# Fitting a two-helix minibinder to uracil phosphoribosyltransferase

How do you cover a surface that is both oily and polar? This site on bacterial uracil phosphoribosyltransferase mixes leucine, methionine and aromatic side chains with charged residues and exposed loop backbone. A binder has to bury the nonpolar parts without stranding groups that would otherwise hydrogen-bond to water.

Target sequence: MSKLNYHLVNHPFITDSLAHLRNKKTKLQKFRRHSNQICQFLFAEAIRGLHFQNCQIETPLTKTTAQKLKEEVVVIPVLRSGLAMLFGAMQLLPKSRVGFVGLERDEQTAKARKYYWKLPTISQNNIVIVTDPMLATGGSAAHVLQELVKEKPKQIRLVCVVAAPEGVKLINKRFPQVEIFTAALDEKLNDKFYIVPGLGDYGDRYFGT

Starting binder, 67 residues: HEDYEEAKIKLEFYKRLLEQVKALKKESKGNKKAYKDFKIVEKFLKMQIKELKDAFTEEELEEIENL

Predicted starting complex, target first:
């Protein structure tokens, strides 16, 4: 069994929220609430190691030097479902710039191709966070990552809610420099490439479609 | 006060995303899948902005925007 490289993000609130996300009976408003909560904890872990800048502040007692986070993060949701992950985490990264990427199947070849690609300027000073709540085969994430490495950011981190071992293995092999953060590593993909036990279609459950 | 500042952060974020999504939807004319996806996201963002604004009076919204 090959060794998988990923960060399993553990917290009692992640465990609790994940149960609600998996439950097929969870209604739209409750799904959104638990999605927003779990994504806050995922992003809190995914931004570890960000850089600080010194600043002068005044407490009620005295002036002192403190540290504030540098604004170095660019967030790139894999549309449509990856955008759902930002609504929970926006208070943590309210000034981050957001790119948009989407993939479609070429009707003649049946191969994936990008159907739109709109990124802010990315440089070696940026940490790029890609969001994709369901890392299944890893094919969509790999396509996005293949293009993002060309921009030569400081670092790329992939944040998902649930992942299958197959997807993690693919990203580890093709992009060993990319860190993966997930709330769960599920058992497998089924014969239709759905994550099992999974939670269904994240985008449909979040957006109400 | 804190409720107002939190509302301002959410509103600014939603409005910024909505502007981006509107531009991308227009740019995606002629691509049915992209247009459909952006239309769904646009509708969602408009609903979120409306729901957030509906929680406040016009006077409160003016105060929030001036923070």
């Amino acid at each position: 069994m090959s060794k998988l490289n990923y960060h399993l993000v553990n917290h009692p609130f992640i465990t609790d929220s994940l149960a609600h996300l998996r439950n097929k009976k969870t209604k739209l408003q409750k799904f959104r609430r638990h999605s927003n909560q779990i994504c806050q904890f995922l992003f809190a872990e995914a931004i570890r190691g960000l850089h600080f800048q010194n600043c002068q502040i005044e407490t009620p007692l005295t002036k002192t030097t403190a540290q504030k986070l540098k604004e170095e993060v660019v967030v790139i949701p894999v549309l449509r479902s990856g955008l759902a992950m930002l609504f929970g985490a926006m208070q943590l990264l309210p000034k981050s710039r957001v790119g948009f990427v989407g993939l479609e199947r070429d009707e003649q070849t049946a191969k994936a191709r990008k159907y739109y690609w709109k990124l802010p300027t990315i440089s070696q000073n940026n940490i790029v966070i890609v969001t994709d709540p369901m890392l299944a085969t890893g094919g969509s994430a790999a396509h996005v990552l293949q293009e993002l490495v060309k921009e030569k950011p400081k670092q790329i981190r992939l944040v998902c809610v649930v992942a299958a071992p197959e997807g993690v293995k693919l990203i580890n092999k093709r992009f060993p420099q990319v860190e993966i953060f997930t709330a769960a590593l599920d058992e497998k993909l089924n014969d239709k490439f759905y994550i099992v036990p999974g939670l269904g279609d994240y985008g449909d459950r979040y957006f109400g479609t | 006060h804190e409720d107002y500042e939190e509302a301002k952060i959410k509103l600014e974020f939603y409005k910024r995303l909505l502007e981006q999504v509107k531009a991308l939807k227009k740019e995606s004319k002629g691509n049915k899948k992209a247009y459909k996806d952006f239309k769904i996201v646009e509708k969602f963002l408009k609903m979120q902005i409306k729901e957030l604004k509906d929680a406040f009076t016009e006077e409160e919204l003016e105060e929030i925007e001036n923070l």

All structures here are computer models, and all binding outcomes are predictions drawn from them, not measurements. Each variant is compared with the parent sequence, meaning the best design so far. Replacements are always in the binder; residues numbered above 67, along with Arg32, belong to the target.

1. Phe38Lys changes a residue in the binder's second helix that rests against target Leu79 and Tyr116. Predicted affinity falls. The lysine only grazes Leu79 and Tyr115, probably because a thin, charged chain cannot cover the surface a ring does.

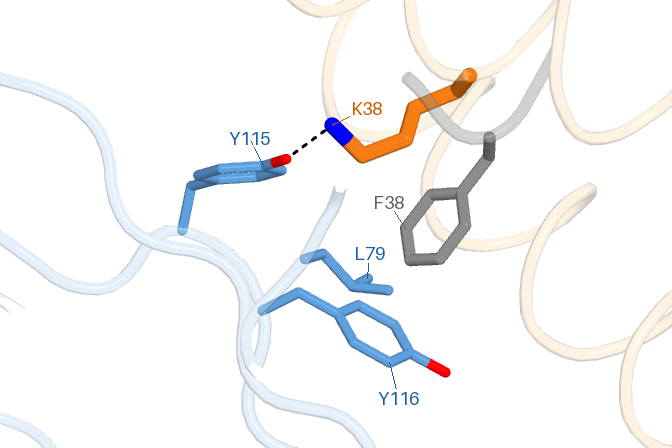
Phe38Lys beside Leu79, Tyr115 and Tyr116, with the old side chain in gray, the new one in orange and target residues in blue. Here and below, any dashes link polar atoms that lie close in one sampled model; some don't hold up in repeat predictions, and the text doesn't count them.

2. Phe13Leu + Arg16Glu alters the first helix, where Phe13 touches target Leu86 and Met90 and Arg16 hydrogen-bonds to the backbone of Pro94 and Ser96. The variant is a poorer predicted binder. Leu13 keeps only Met90, and Glu16, unable to donate hydrogen bonds to backbone carbonyls, finds no stable partner. Either loss could be responsible.

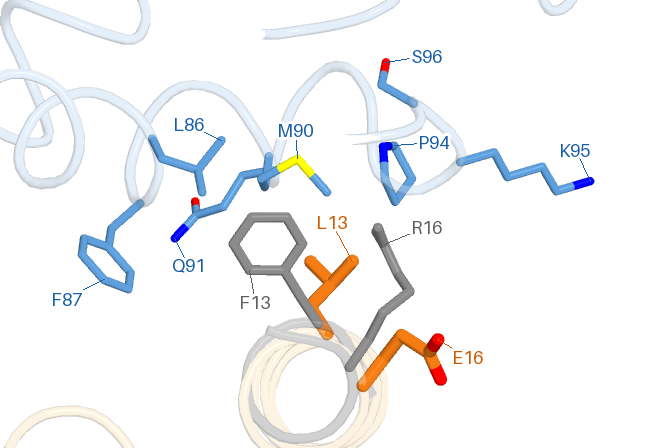
Phe13Leu + Arg16Glu with target Leu86, Met90, Pro94 and Ser96.

3. Arg16Ile replaces that same loop-binding arginine on its own. Predicted affinity drops. Isoleucine makes no lasting contact, and the binder's Leu17 and Gln20 lose their hold on target Val98. Arginine's reach and hydrogen-bond donors appear to anchor this stretch of helix.

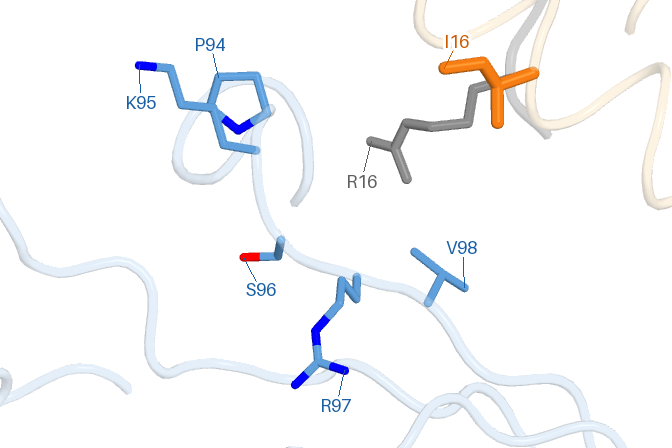
Arg16Ile beside the target segment from Pro94 to Val98.

4. Glu6Lys reverses a charge early in the first helix, where the glutamate just brushes target Gln91. This is a better predicted binder and becomes the parent sequence. Lys6 has no steady contact in this model, so direct interactions do not explain the gain; longer-range electrostatics might.

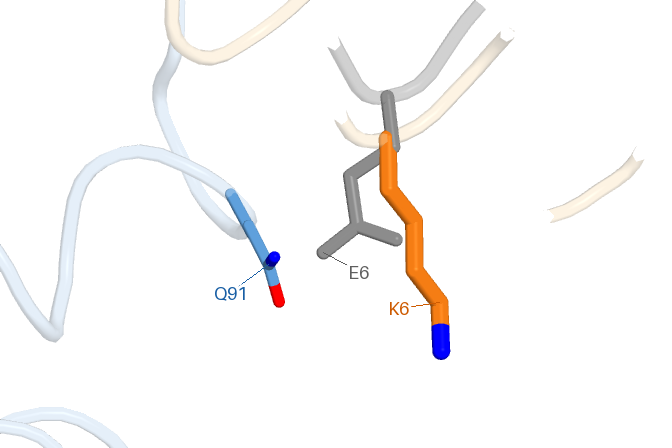
Glu6Lys near target Gln91.

5. Leu17Glu + Lys33Ile edits both helices. Leu17 lies against target Phe87, Val98 and Phe100, while Lys33 touches Glu104. Predicted affinity falls sharply, and the model cannot place the binder reliably. Burying a carboxylate among nonpolar groups is a likely cost, though removing the lysine beside Glu104 may contribute.

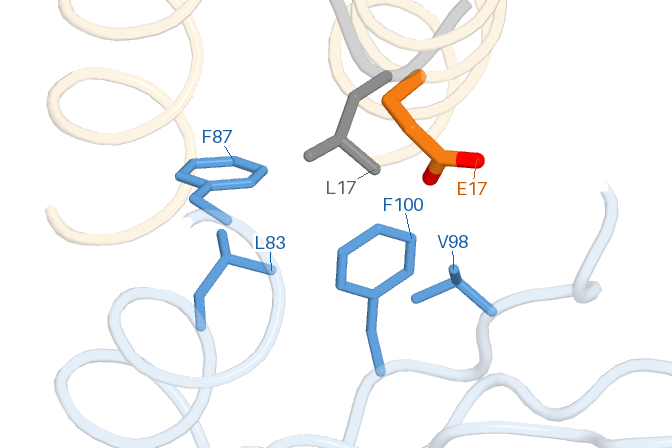
Leu17Glu among target Leu83, Phe87, Val98 and Phe100.

6. Ile9Leu + Phe13Gln replaces an isoleucine that skims target Pro94 and the ring that now meets Phe87 and Met90. The pair gives a poorer predicted binder. Both new residues touch Pro94, and Gln13 hydrogen-bonds to the Met90 backbone, but position 13 no longer reaches Phe87. Lost aromatic packing may outweigh the new bond, although the two effects are not separated.

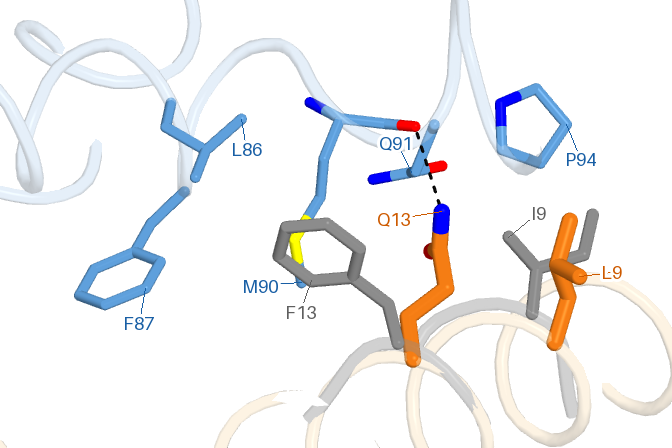
Ile9Leu + Phe13Gln near target Phe87, Met90 and Pro94.

7. Leu45Gln changes a second-helix residue that leans on target Phe87. Predicted affinity goes down. Glutamine still touches the ring, but the binder's Tyr14 no longer does. An amide is presumably a poor substitute for leucine in this hydrophobic cluster.

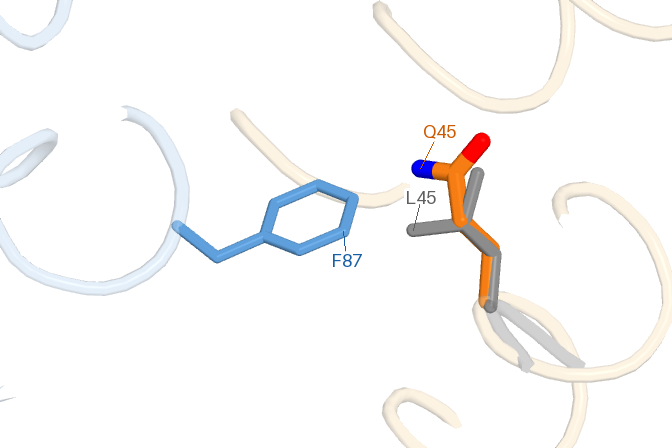
Leu45Gln beside target Phe87.

8. Leu24Asn sits late in the first helix, where leucine contacts target Phe100, Tyr116 and Lys118. Predicted affinity rises substantially, and the replacement joins the parent sequence. Asn24 gives up Phe100 but stays against Tyr116 and hydrogen-bonds to both it and Lys118. A short amide seems to satisfy polar groups that leucine could only cover.

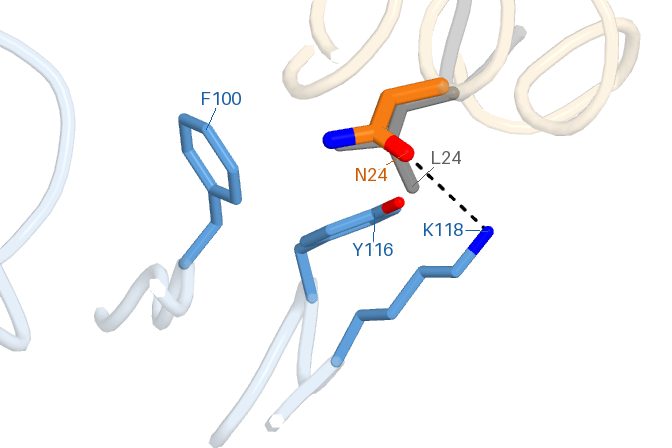
Leu24Asn with target Phe100, Tyr116 and Lys118.

9. Phe13Pro + Ala34Glu replaces the ring on target Phe87 and Met90, and a small second-helix residue tucked against Tyr115 and Tyr116. The result is a much poorer predicted binder, with no dependable position on the target. Proline may disrupt the first helix, glutamate may crowd the tyrosines, or both.

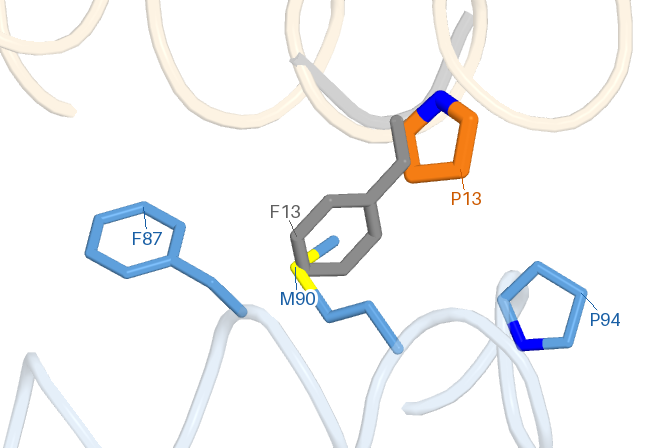
Phe13Pro near target Phe87, Met90 and Pro94.

10. Phe38Trp enlarges the ring that meets target Leu79, Phe100 and Tyr116. Predicted affinity declines. Tryptophan keeps all three partners, but the binder's Phe13 and Tyr14 lose Phe87, and Tyr14 also leaves Met90. The extra bulk may shift the first helix. Taken with the lysine variant, this suggests a space sized for phenylalanine.

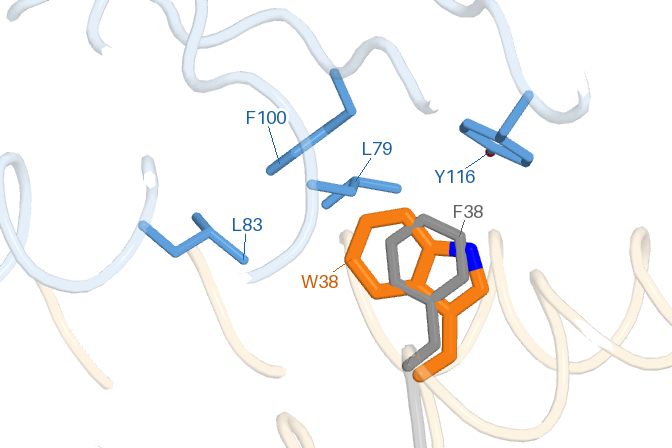
Phe38Trp among target Leu79, Leu83, Phe100 and Tyr116.

11. Ile9Leu + Asn24Gln changes the isoleucine, now against target Gln91, and the amide bonded to Tyr116 and Lys118. Predicted affinity falls a long way. Leu9 touches Pro94 instead, while Gln24 contacts Phe100, Tyr116 and Lys118 without the hydrogen bonds, much as leucine did. One extra methylene may put the amide out of register, though Leu9 could share the blame.

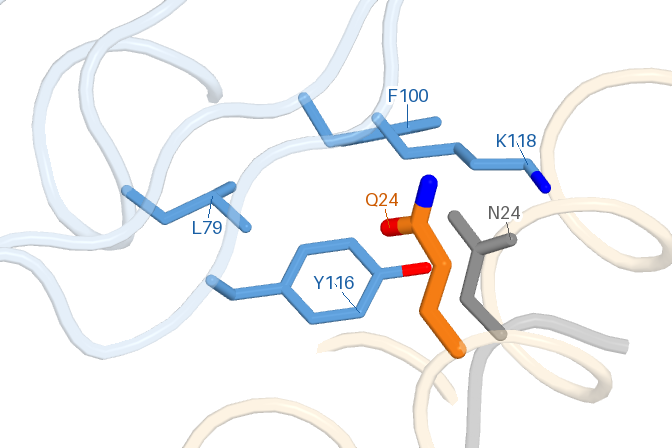
Asn24Gln with target Phe100, Tyr116 and Lys118.

12. Val41Leu lengthens a second-helix residue that touches target Leu83 and Phe207. Predicted affinity is essentially unchanged, so valine stays. Leucine adds contact with Arg80 while the binder's Asp37 loses it and Ile40 leaves Phe207, which looks like an even trade.

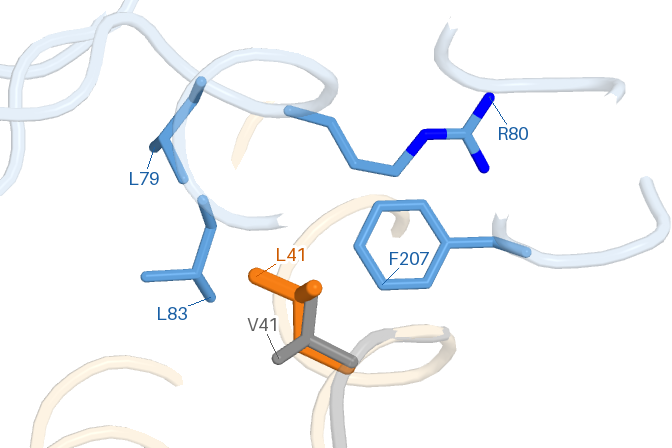
Val41Leu near target Arg80, Leu83 and Phe207.

13. Lys10Ala + Met47Glu trims a first-helix lysine lying on target Met90 and replaces a second-helix methionine with no steady target contact. The variant is a better predicted binder, and both replacements enter the parent sequence. Ala10 still meets Met90, Glu47 stays clear of the target, and the binder's Asp37 gains a salt bridge to Arg80. Removing a charge beside Met90 or making the binder more negative could help, but neither replacement is tested alone.

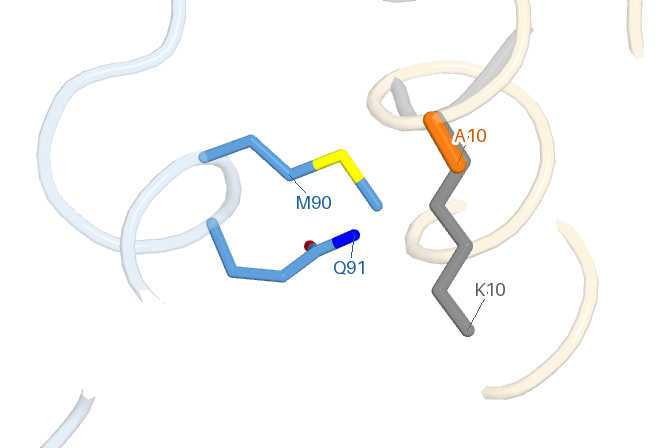
Lys10Ala beside target Met90 and Gln91.

14. Val41Ile adds a carbon to the valine on target Leu83 and Phe207. Predicted affinity holds about level, and the parent sequence is kept. Isoleucine reaches Arg80 but leaves Phe207, and the Asp37 salt bridge disappears. As with leucine, added size seems only to redistribute contacts.

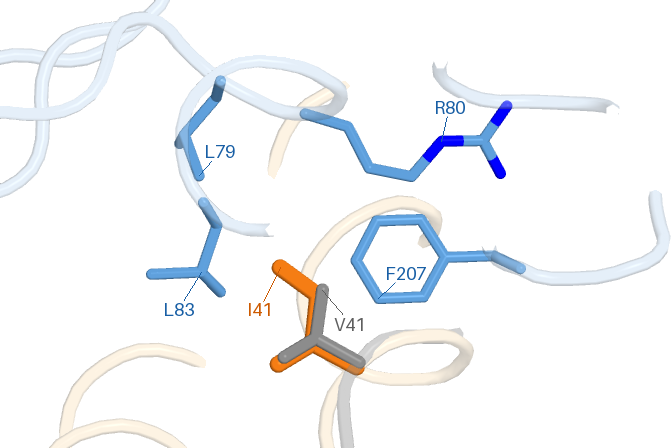
Val41Ile near target Arg80, Leu83 and Phe207.

15. Ile9Tyr + Ser28Asn edits both ends of the first helix, where Ile9 touches target Gln91 and Ser28 barely reaches Tyr116. This is a far poorer predicted binder. Asn28 settles against Tyr116, but Tyr9 finds no steady partner. The binder's Lys6 loses the Gln91 contacts it has in the parent, and Phe13 loses Pro94. The bulky tyrosine may unseat this end of the helix, though Asn28 cannot be ruled out.

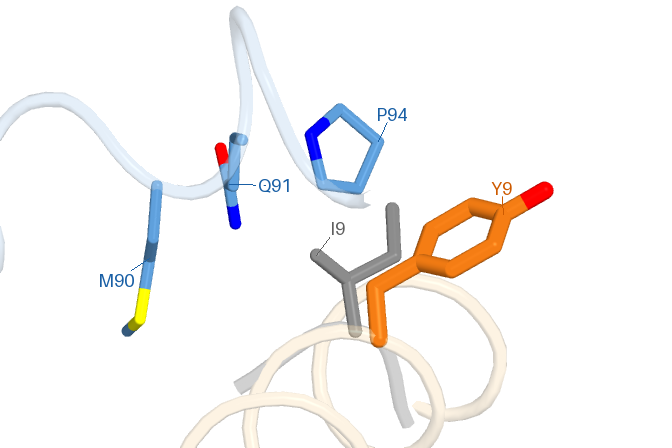
Ile9Tyr near target Met90, Gln91 and Pro94.

16. Ala34Pro changes the small residue against target Tyr115 and Tyr116. Predicted affinity barely moves, and alanine is retained. Proline keeps both contacts, probably tolerated because it is compact and sits near the start of its helix. The binder's Glu27 gains a hydrogen bond to Tyr116, while Asn24 loses its bond to Lys118 and Asn31 its bond to Tyr115.

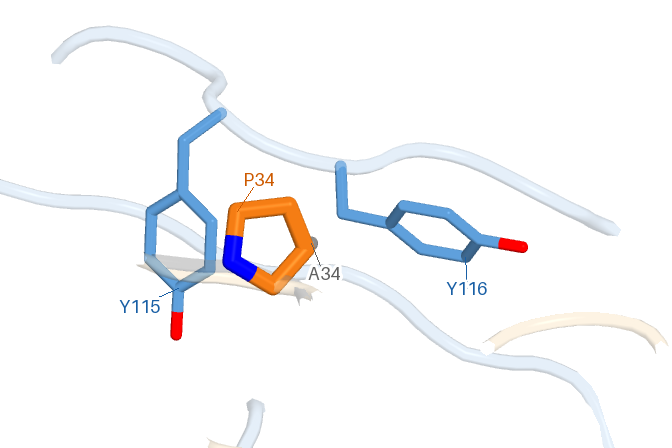
Ala34Pro beside target Tyr115 and Tyr116.

The best design is variant 13, carrying Glu6Lys + Lys10Ala + Leu24Asn + Met47Glu. It is a much better predicted binder than the starting sequence, and its interface is modeled with confidence.

Final binder: HEDYEKAKIALEFYKRLLEQVKANKKESKGNKKAYKDFKIVEKFLKEQIKELKDAFTEEELEEIENL

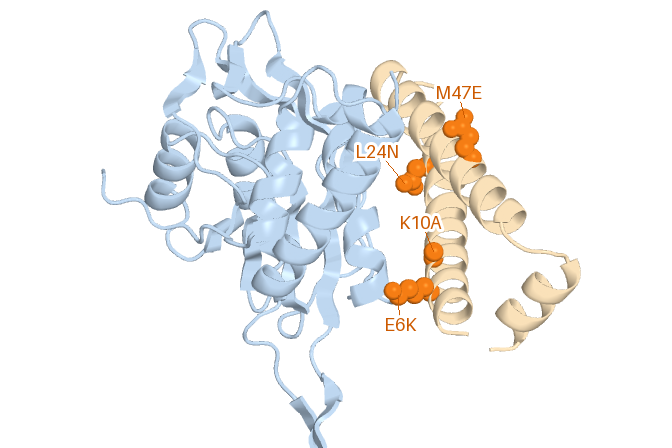
The final complex, with the target in pale blue, the binder in pale orange and side chains that differ from the start as orange spheres.

For this target, the predictions favor a closely fitted hydrophobic center. The binder's Phe13, Tyr14, Leu17 and Leu45 surround target Phe87, with the two aromatics also covering Met90. Phe44 meets Phe87 and Phe207 too, though it is never varied. Position 38 does best with phenylalanine against Leu79, Phe100 and Tyr116. Position 41 accepts valine, leucine or isoleucine, and position 34 alanine or proline.

Around that center, the models favor polar groups with the right reach: Arg16 for the Pro94 and Ser96 backbone, and Asn24, the largest gain, for Tyr116 and Lys118. Binder Gln20 bonds to the Val98 backbone and Asp37 pairs with Arg80, neither tested directly. Lys6 and the Ala10 and Glu47 pair are favored for less certain reasons.

The predictions argue against stripping the hydrogen-bond donors from position 16, putting lysine or tryptophan at 38, or making 45 polar. On the weaker evidence of paired replacements, they also discourage a charge at 17, a longer amide at 24, and giving up Ile9 or Phe13.